Redesigning a minibinder against an anti-sigma factor antagonist

The binder covers a mostly helical surface of an anti-sigma factor antagonist from Actinomycetota, where hydrophobic side chains lie among several arginines. All structures and outcomes here are computed by a model, and none is measured in an experiment.

Target sequence: MRTDLRIEVVRRGAEIEVAGRLDGRNAPVARAVLHSTIDEGEGDVLVHLGGLDIWDASGLGVIVGAHRRAQQAGRRLVLTEVPPRQLRLLRATRLHRVLTVEPLAAAS

Starting binder, 84 residues: PDDDDYLYLVYELFDSEAFKEFFREIKERKDNGEEITKDAVLEIVAKLNGDGSEPLRLFLSVILDDDDDDEDDLEFLLFFFTNN

Folding the sequences together gives this model.
């Protein structure tokens, strides 16, 4: 069964990858890693979401909380490779207005 | 509200007691075969008092007041928050 959350620190304090199912059971772990990365660095912090499934309200809260934490630290949280379903969720909650989502067209 | 005010409003909303109670009531009504209308949403939220109730009311007013996608977005959110 593959519902595990997977987090990889690509560059300490600057770049992480989050994949799998983010829900209330693993939200504390995800929050801790995101906040540690935000607190350890400077400039943009890149969060790659290409394999992420935001499963419930707690999972969504982790993303919003990370944005707020980055803002408090004077940094910008940049979400990249956000899958279409997660984009729909961000738009439906109007969070697309406040979050920084890098478009996939960055390859152009 | 502007983007910074909205962020402040919602950053703890999704874990709040009012948020959980609201969607629990929505699910009960859906399970009973009721159509969930904008009026029903507003009626339910008006009765809530406690942690997160004011942020929830404002959050829903933002969702329902957006002319572009309000019905589709409400339906999506009701599905998302009641089935997970």

The binder's helix 1 lies against target A57, L60, H67 and R68. Its helix 4 meets target T93 and R94, and its helix 5 reaches from the target's I54–D56 loop to R88, L89 and A92. Every change is made in the binder. Each mutant is built from, and compared with, the best design so far, called the reference.

1. Q: Should Y11→W with N84→L be considered a gain-of-binding mutant? A: No, it is predicted to lose binding. In helix 1, W11 keeps the tyrosine's contact with target R68 and adds V64. At the binder's tip, however, L84 gives up the asparagine's hydrogen bond to the target W55 backbone and its contacts with W55 and D56. That loss may outweigh the extra packing, but either change could be responsible. The starting design remains the reference.

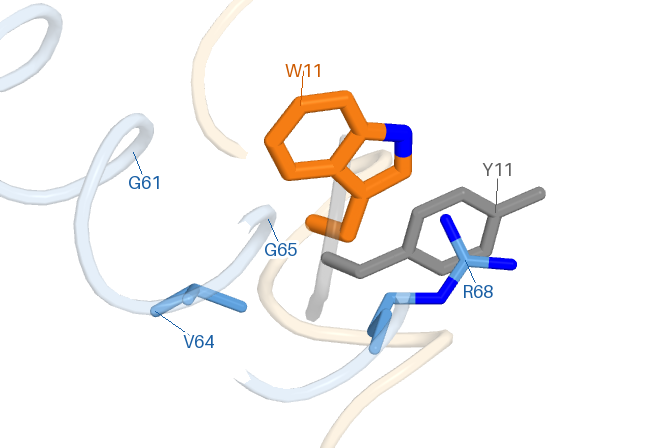
Y11→W beside target V64 and R68, with the old side chain gray, the new one orange and target residues blue. Only one of the repeated predictions is pictured each time, with dashes for its possible hydrogen bonds; a bond that most other predictions lack is treated as absent in the text.

2. Q: Does D70→L impair binding to the target? A: Yes, predicted binding is impaired. D70, in helix 5, only grazes target R94, and leucine makes no lasting contact. Binder N84 also loses its hydrogen bond to target W55. The local contacts explain little, though an acid may be useful near so many arginines even without a salt bridge.

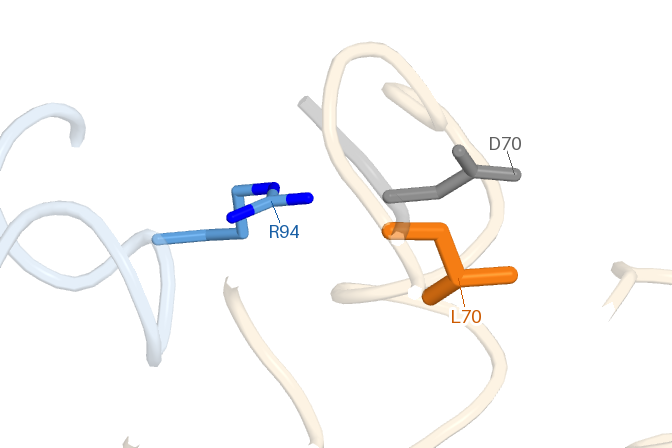
D70→L near target R94.

3. Q: Which direction does affinity move with I63→V? A: Nowhere much; the prediction stays put. The shorter side chain in helix 4 lets go of target T93 but still rests against R94, and the backbone hydrogen bond to R94 survives. Isoleucine's extra carbon seems dispensable, but removing it brings no advantage, so I63 stays.

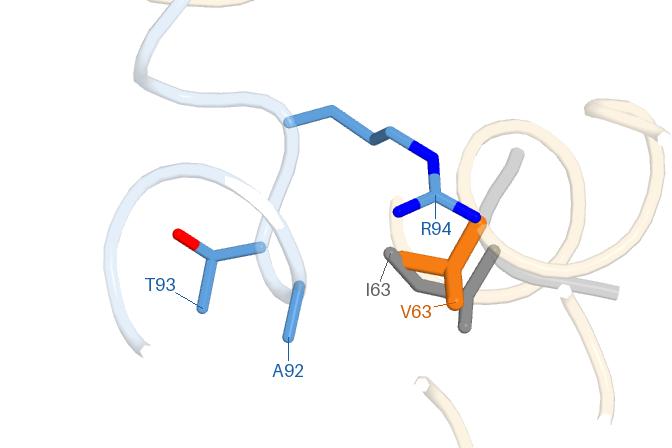
I63→V beside target A92, T93 and R94.

4. Q: Does R24→K with F81→L count as a gain in binding? A: No, the model expects a loss. Position 24, in helix 2, holds no target contact with either residue. In helix 5, F81 sits against target A57, which leucine hardly reaches, and binder L77 slips off target T93. The lost ring is the likelier cause, although the pair does not isolate it.

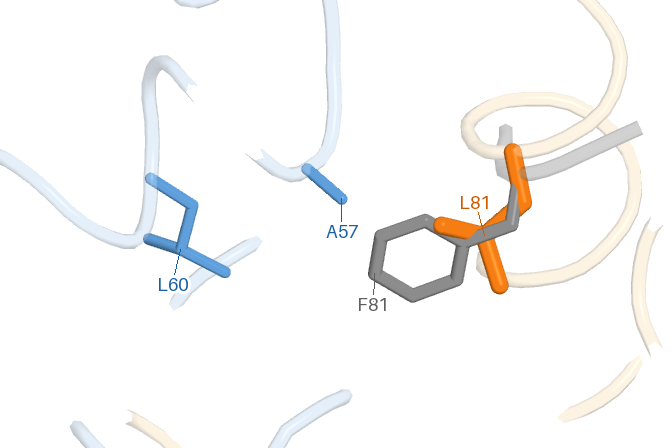
F81→L near target A57 and L60.

5. Q: Do F19→V and L77→Q together impair binding? A: Yes, predicted binding is severely impaired. The model cannot place this mutant reliably, so its contacts are unknown. In the reference, F19 of helix 2 just brushes target A57, while L77 of helix 5 lies against A92 and T93. A polar amide may fit that snug site poorly, or shrinking F19 may disturb the binder's own packing.

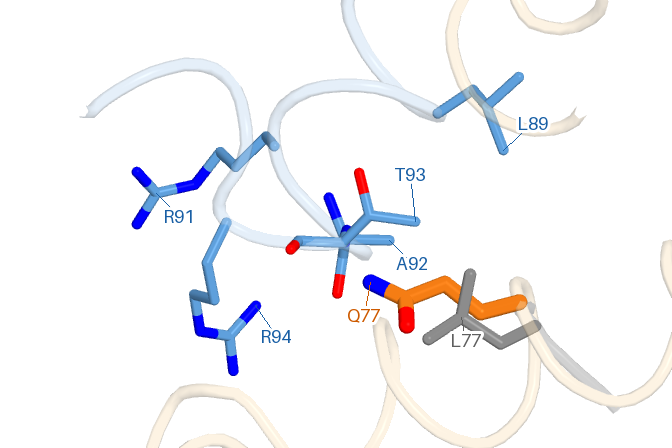
L77→Q, overlaid on the reference's pose, near target L89, A92 and T93.

6. Q: Which way does affinity go with D68→E? A: It is predicted to hold about level. This binder loop position makes no lasting target contact as either acid. Lengthening the side chain preserves the charge and finds no partner, and the change is not kept.

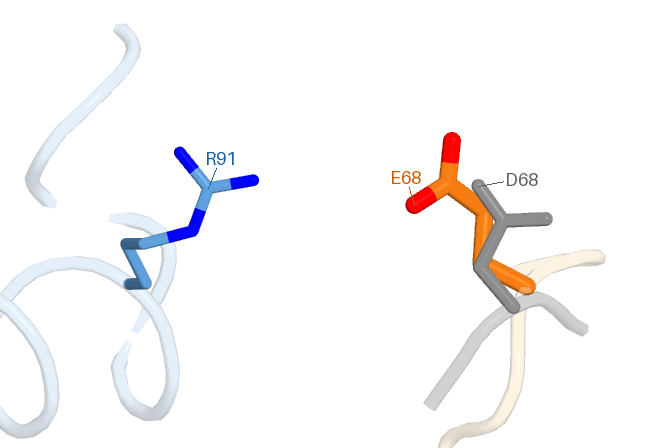
D68→E near target R91.

7. Q: Should L7→A with D73→H be considered a gain-of-binding mutant? A: No, predicted binding is roughly neutral. In helix 1, alanine loosens the leucine's contact with target H67. In helix 5, histidine keeps target A92 but forfeits the aspartate's salt bridges to R88 and R94, and binder N84 releases target W55. Meanwhile binder Y6 and V10 settle against target L95, and Y11 against G65. This packing may compensate, or the lost contacts may matter less than they appear to.

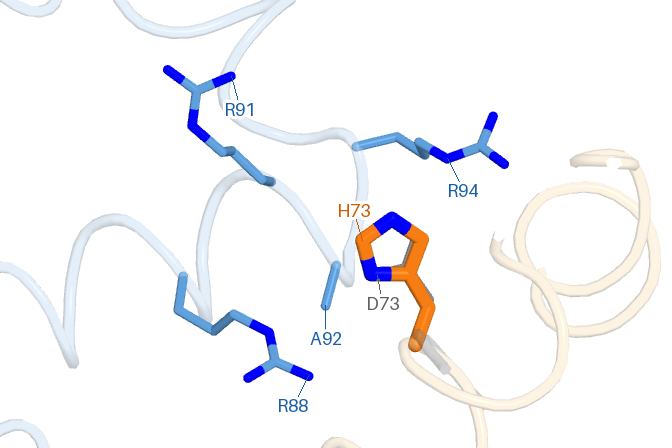
D73→H among target R88, A92 and R94.

8. Q: Does V62→L impair binding? A: No, the model leaves binding about intact. Valine and leucine in helix 4 both lean on target R94, so either aliphatic side chain seems adequate. Helix 1 picks up contacts with target G65 and R68 without a clear benefit, and V62 stays.

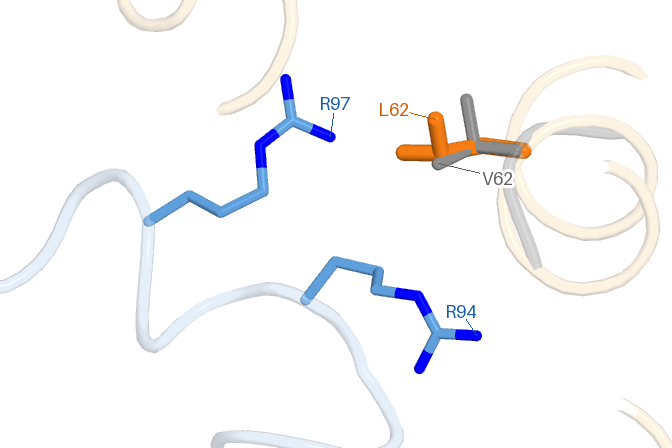
V62→L near target R94 and R97.

9. Q: Which direction does affinity move with D15→N and F76→Q? A: Downward, by prediction. In helix 5, F76 covers target R88, L89 and A92, whereas glutamine only skims R88 and A92. Binder D73 also loses its salt bridge to target R88. In helix 1, N15 drops the aspartate's faint contacts with target R31 and S58. Losing the broad hydrophobic ring is the more plausible cause, but the lost charge may contribute.

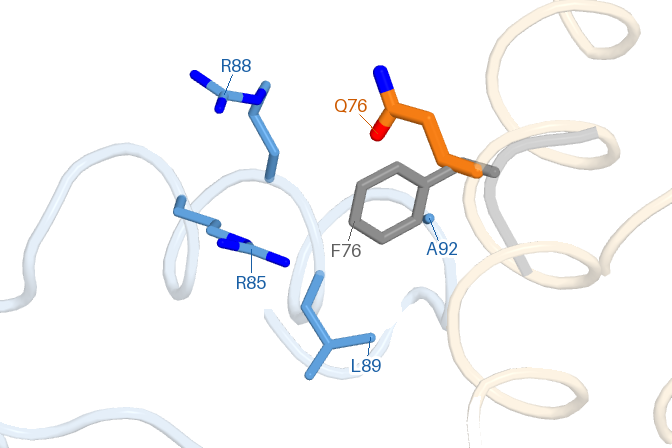
F76→Q beside target R88, L89 and A92.

10. Q: Is I63→H a gain-of-binding mutant? A: No, it loses binding in the model. Histidine still touches target T93 and R94, but the backbone hydrogen bond to R94 gives way to a hydrogen bond with the A92 backbone. Valine keeps the original bond and is tolerated, which suggests that this site prefers a compact aliphatic residue that leaves the backbone in place.

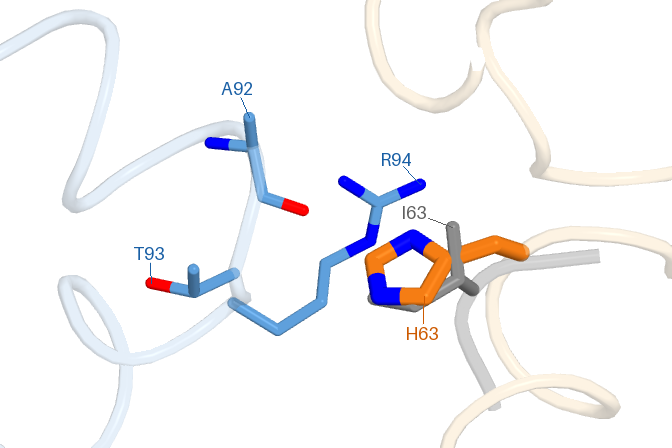
I63→H beside target A92, T93 and R94.

11. Q: Does D69→L with F79→H impair binding? A: Yes, weaker binding is expected. Leucine in the binder's loop cannot keep the aspartate's salt bridge to target R91 and only grazes R94. In helix 5, H79 loses the phenylalanine's light touch on target R85, and D73 loses its bridge to R94. Poorer charge pairing is a possible reason, though the two changes cannot be separated.

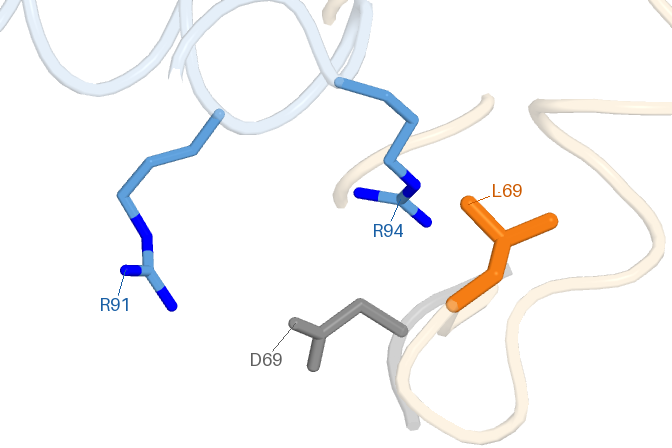
D69→L near target R91 and R94.

12. Q: Where does affinity go with D73→I and N84→F? A: Sharply downward in the prediction, with no dependable placement of the binder. The changes remove the acid that pairs with target R88 and R94 and the amide that bonds to the W55 backbone. Mutant 7 loses those same interactions at little cost, so the trouble may lie in accommodating one or both hydrophobic replacements.

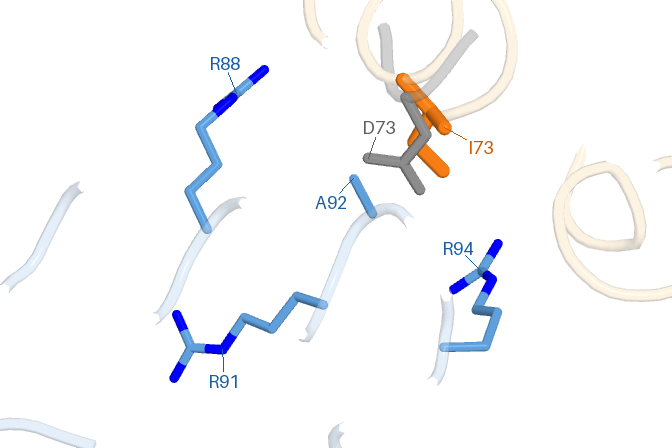
D73→I among target R88, A92 and R94.

13. Q: Should F19→W with D66→Y be considered a gain-of-binding mutant? A: No, computed binding is about neutral. W19, like the phenylalanine, just brushes target A57. In the binder's loop, Y66 still lies against target R94 but gives up the salt bridges to R94 and R97. New helix 1 contacts with target G61, G65 and L95 may offset the loss. Neither change is kept.

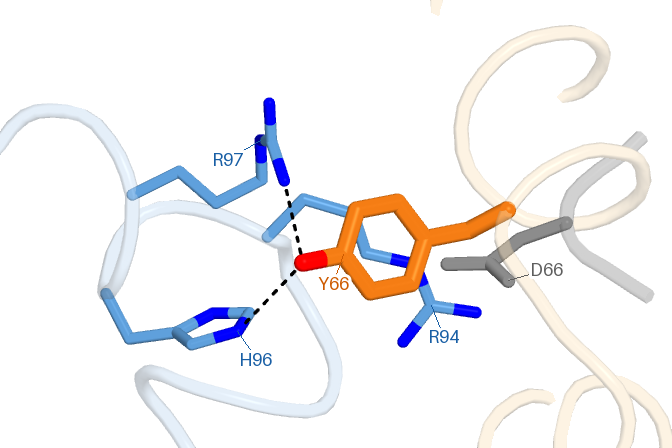
D66→Y near target R94 and R97.

14. Q: Does F59→I with F80→S impair binding? A: Yes, predicted binding falls steeply, and no trustworthy complex emerges. In the reference, F59 of helix 4 touches target T93, while F80 of helix 5 nestles among I54, W55, D56 and L89. A small, polar serine would probably leave that site unfilled, although the change at 59 may share the blame.

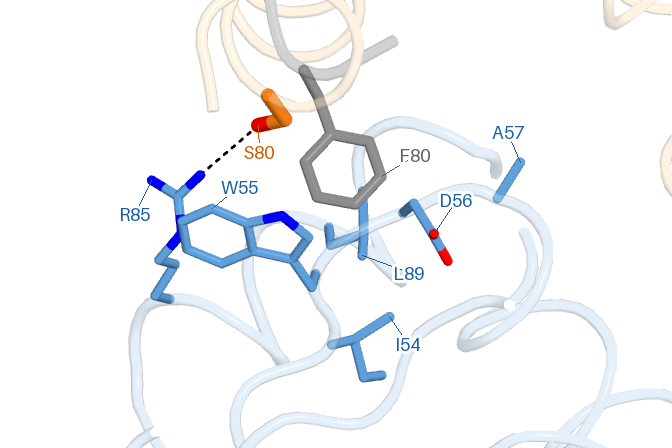
F80→S near target I54, W55, D56 and L89.

15. Q: Which direction does affinity move with Y8→A and Y11→D? A: Upward, in the prediction. Position 8 only grazes target R68 before and after. Y11 merely rests on that arginine, whereas D11 forms a salt bridge with it. Helix 1 also gains packing, with binder Y6, L7 and F14 meeting target L95, R68 and G61 respectively. The charge pairing is a plausible cause, though trimming Y8 may help too. This mutant becomes the reference, and both changes carry forward.

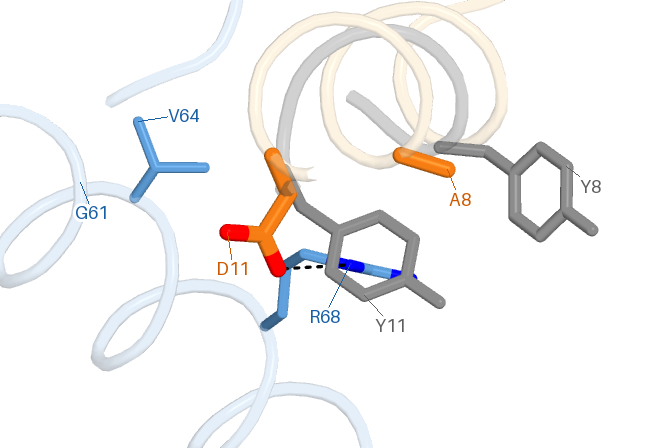
Y8→A and Y11→D near target G61, V64 and R68.

16. Q: Does P1→A count as a gain in binding? A: No, predicted binding is essentially neutral. The binder's first residue keeps no hold on the target as either proline or alanine, so the reference is unchanged.

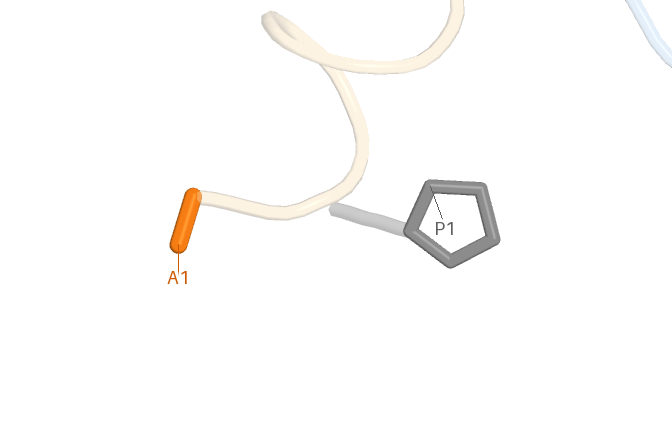
P1→A, with the old binder overlaid on the new pose and no target residue close enough to draw.

17. Q: Do L77→F and F80→M together impair binding? A: Yes, the predicted loss is large. F77 touches target T93 but no longer A92, and binder F76 also leaves A92. M80 keeps target L89 and reaches R85, but abandons I54, W55 and D56. New contacts from binder F81 to target D56 and L60 do not rescue the mutant. Both replacements are hydrophobic, so shape seems to matter along this face of helix 5.

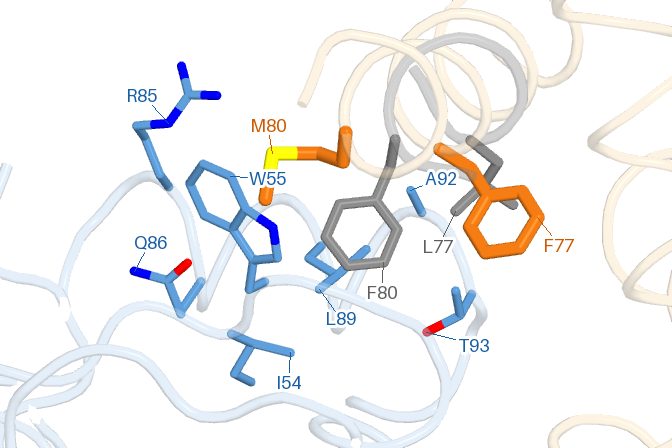
L77→F and F80→M near target I54, W55, R85, L89, A92 and T93.

18. Q: Which way does affinity go with D70→Q and F81→Y? A: Far downward, by prediction. Q70 loses the aspartate's slight contact with target R94, while Y81 still sits on A57. Binder F14, F19 and D73 lose packing on target G61, A57 and R94 respectively. These shifts hardly explain so large a drop. The added hydroxyl may be unwelcome, and removing the acid at 70 is already unfavorable in mutant 2.

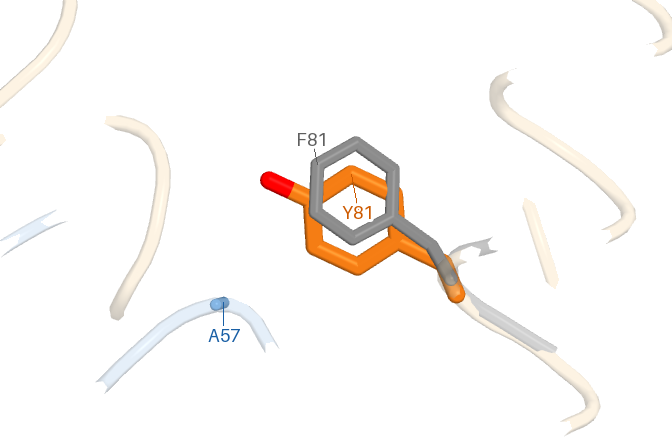
F81→Y beside target A57.

19. Q: Should N83→R be considered a gain-of-binding mutant? A: Yes, it is predicted to gain binding. N83, at the end of helix 5, has no lasting target contact. The longer arginine lies against target W55 and hydrogen-bonds to the backbone of I54 and W55. These interactions apparently outweigh the like charge of nearby target R85. The change is kept.

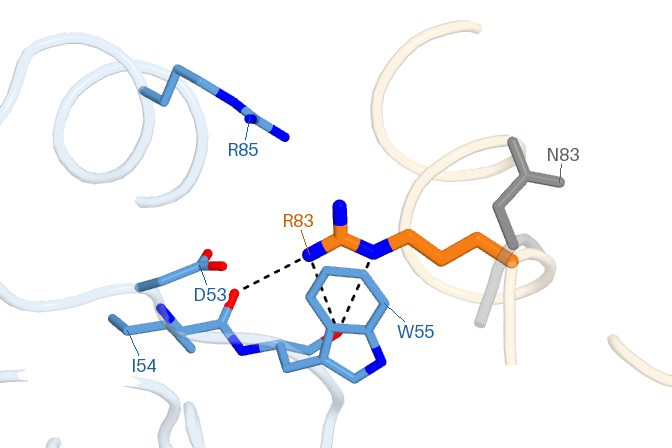
N83→R beside target D53, I54, W55 and R85.

The best design overall is mutant 19, which carries Y8→A, Y11→D and N83→R. It is predicted to bind better than the start, and the model is confident of its interface.

Final binder: PDDDDYLALVDELFDSEAFKEFFREIKERKDNGEEITKDAVLEIVAKLNGDGSEPLRLFLSVILDDDDDDEDDLEFLLFFFTRN

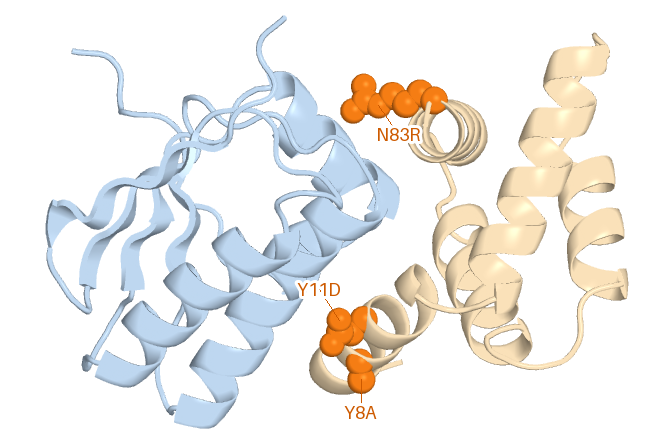
The whole final complex, with the target pale blue, the binder pale orange and the side chains that differ from the start as orange spheres.

What does this target want from a binder? The predictions favor a closely fitted hydrophobic face on helix 5: F76 over target R88, L89 and A92, L77 against A92 and T93, F80 by the I54–D56 loop, and F81 on A57. The evidence for each comes from paired changes. They also favor isoleucine or valine at binder position 63, with its backbone bonded to target R94.

Around this core, the predictions favor an acid at binder position 11 facing target R68, seen together with alanine at 8, and an arginine at 83 that reaches the target's I54–W55 backbone. D70 is worth keeping despite its slight contact, and perhaps D69, while the salt bridges of D66 and D73 appear negotiable. The modelled results argue against smaller, more polar or reshaped residues on the hydrophobic face, histidine at 63, and hydrophobic replacements at 70 and possibly 84.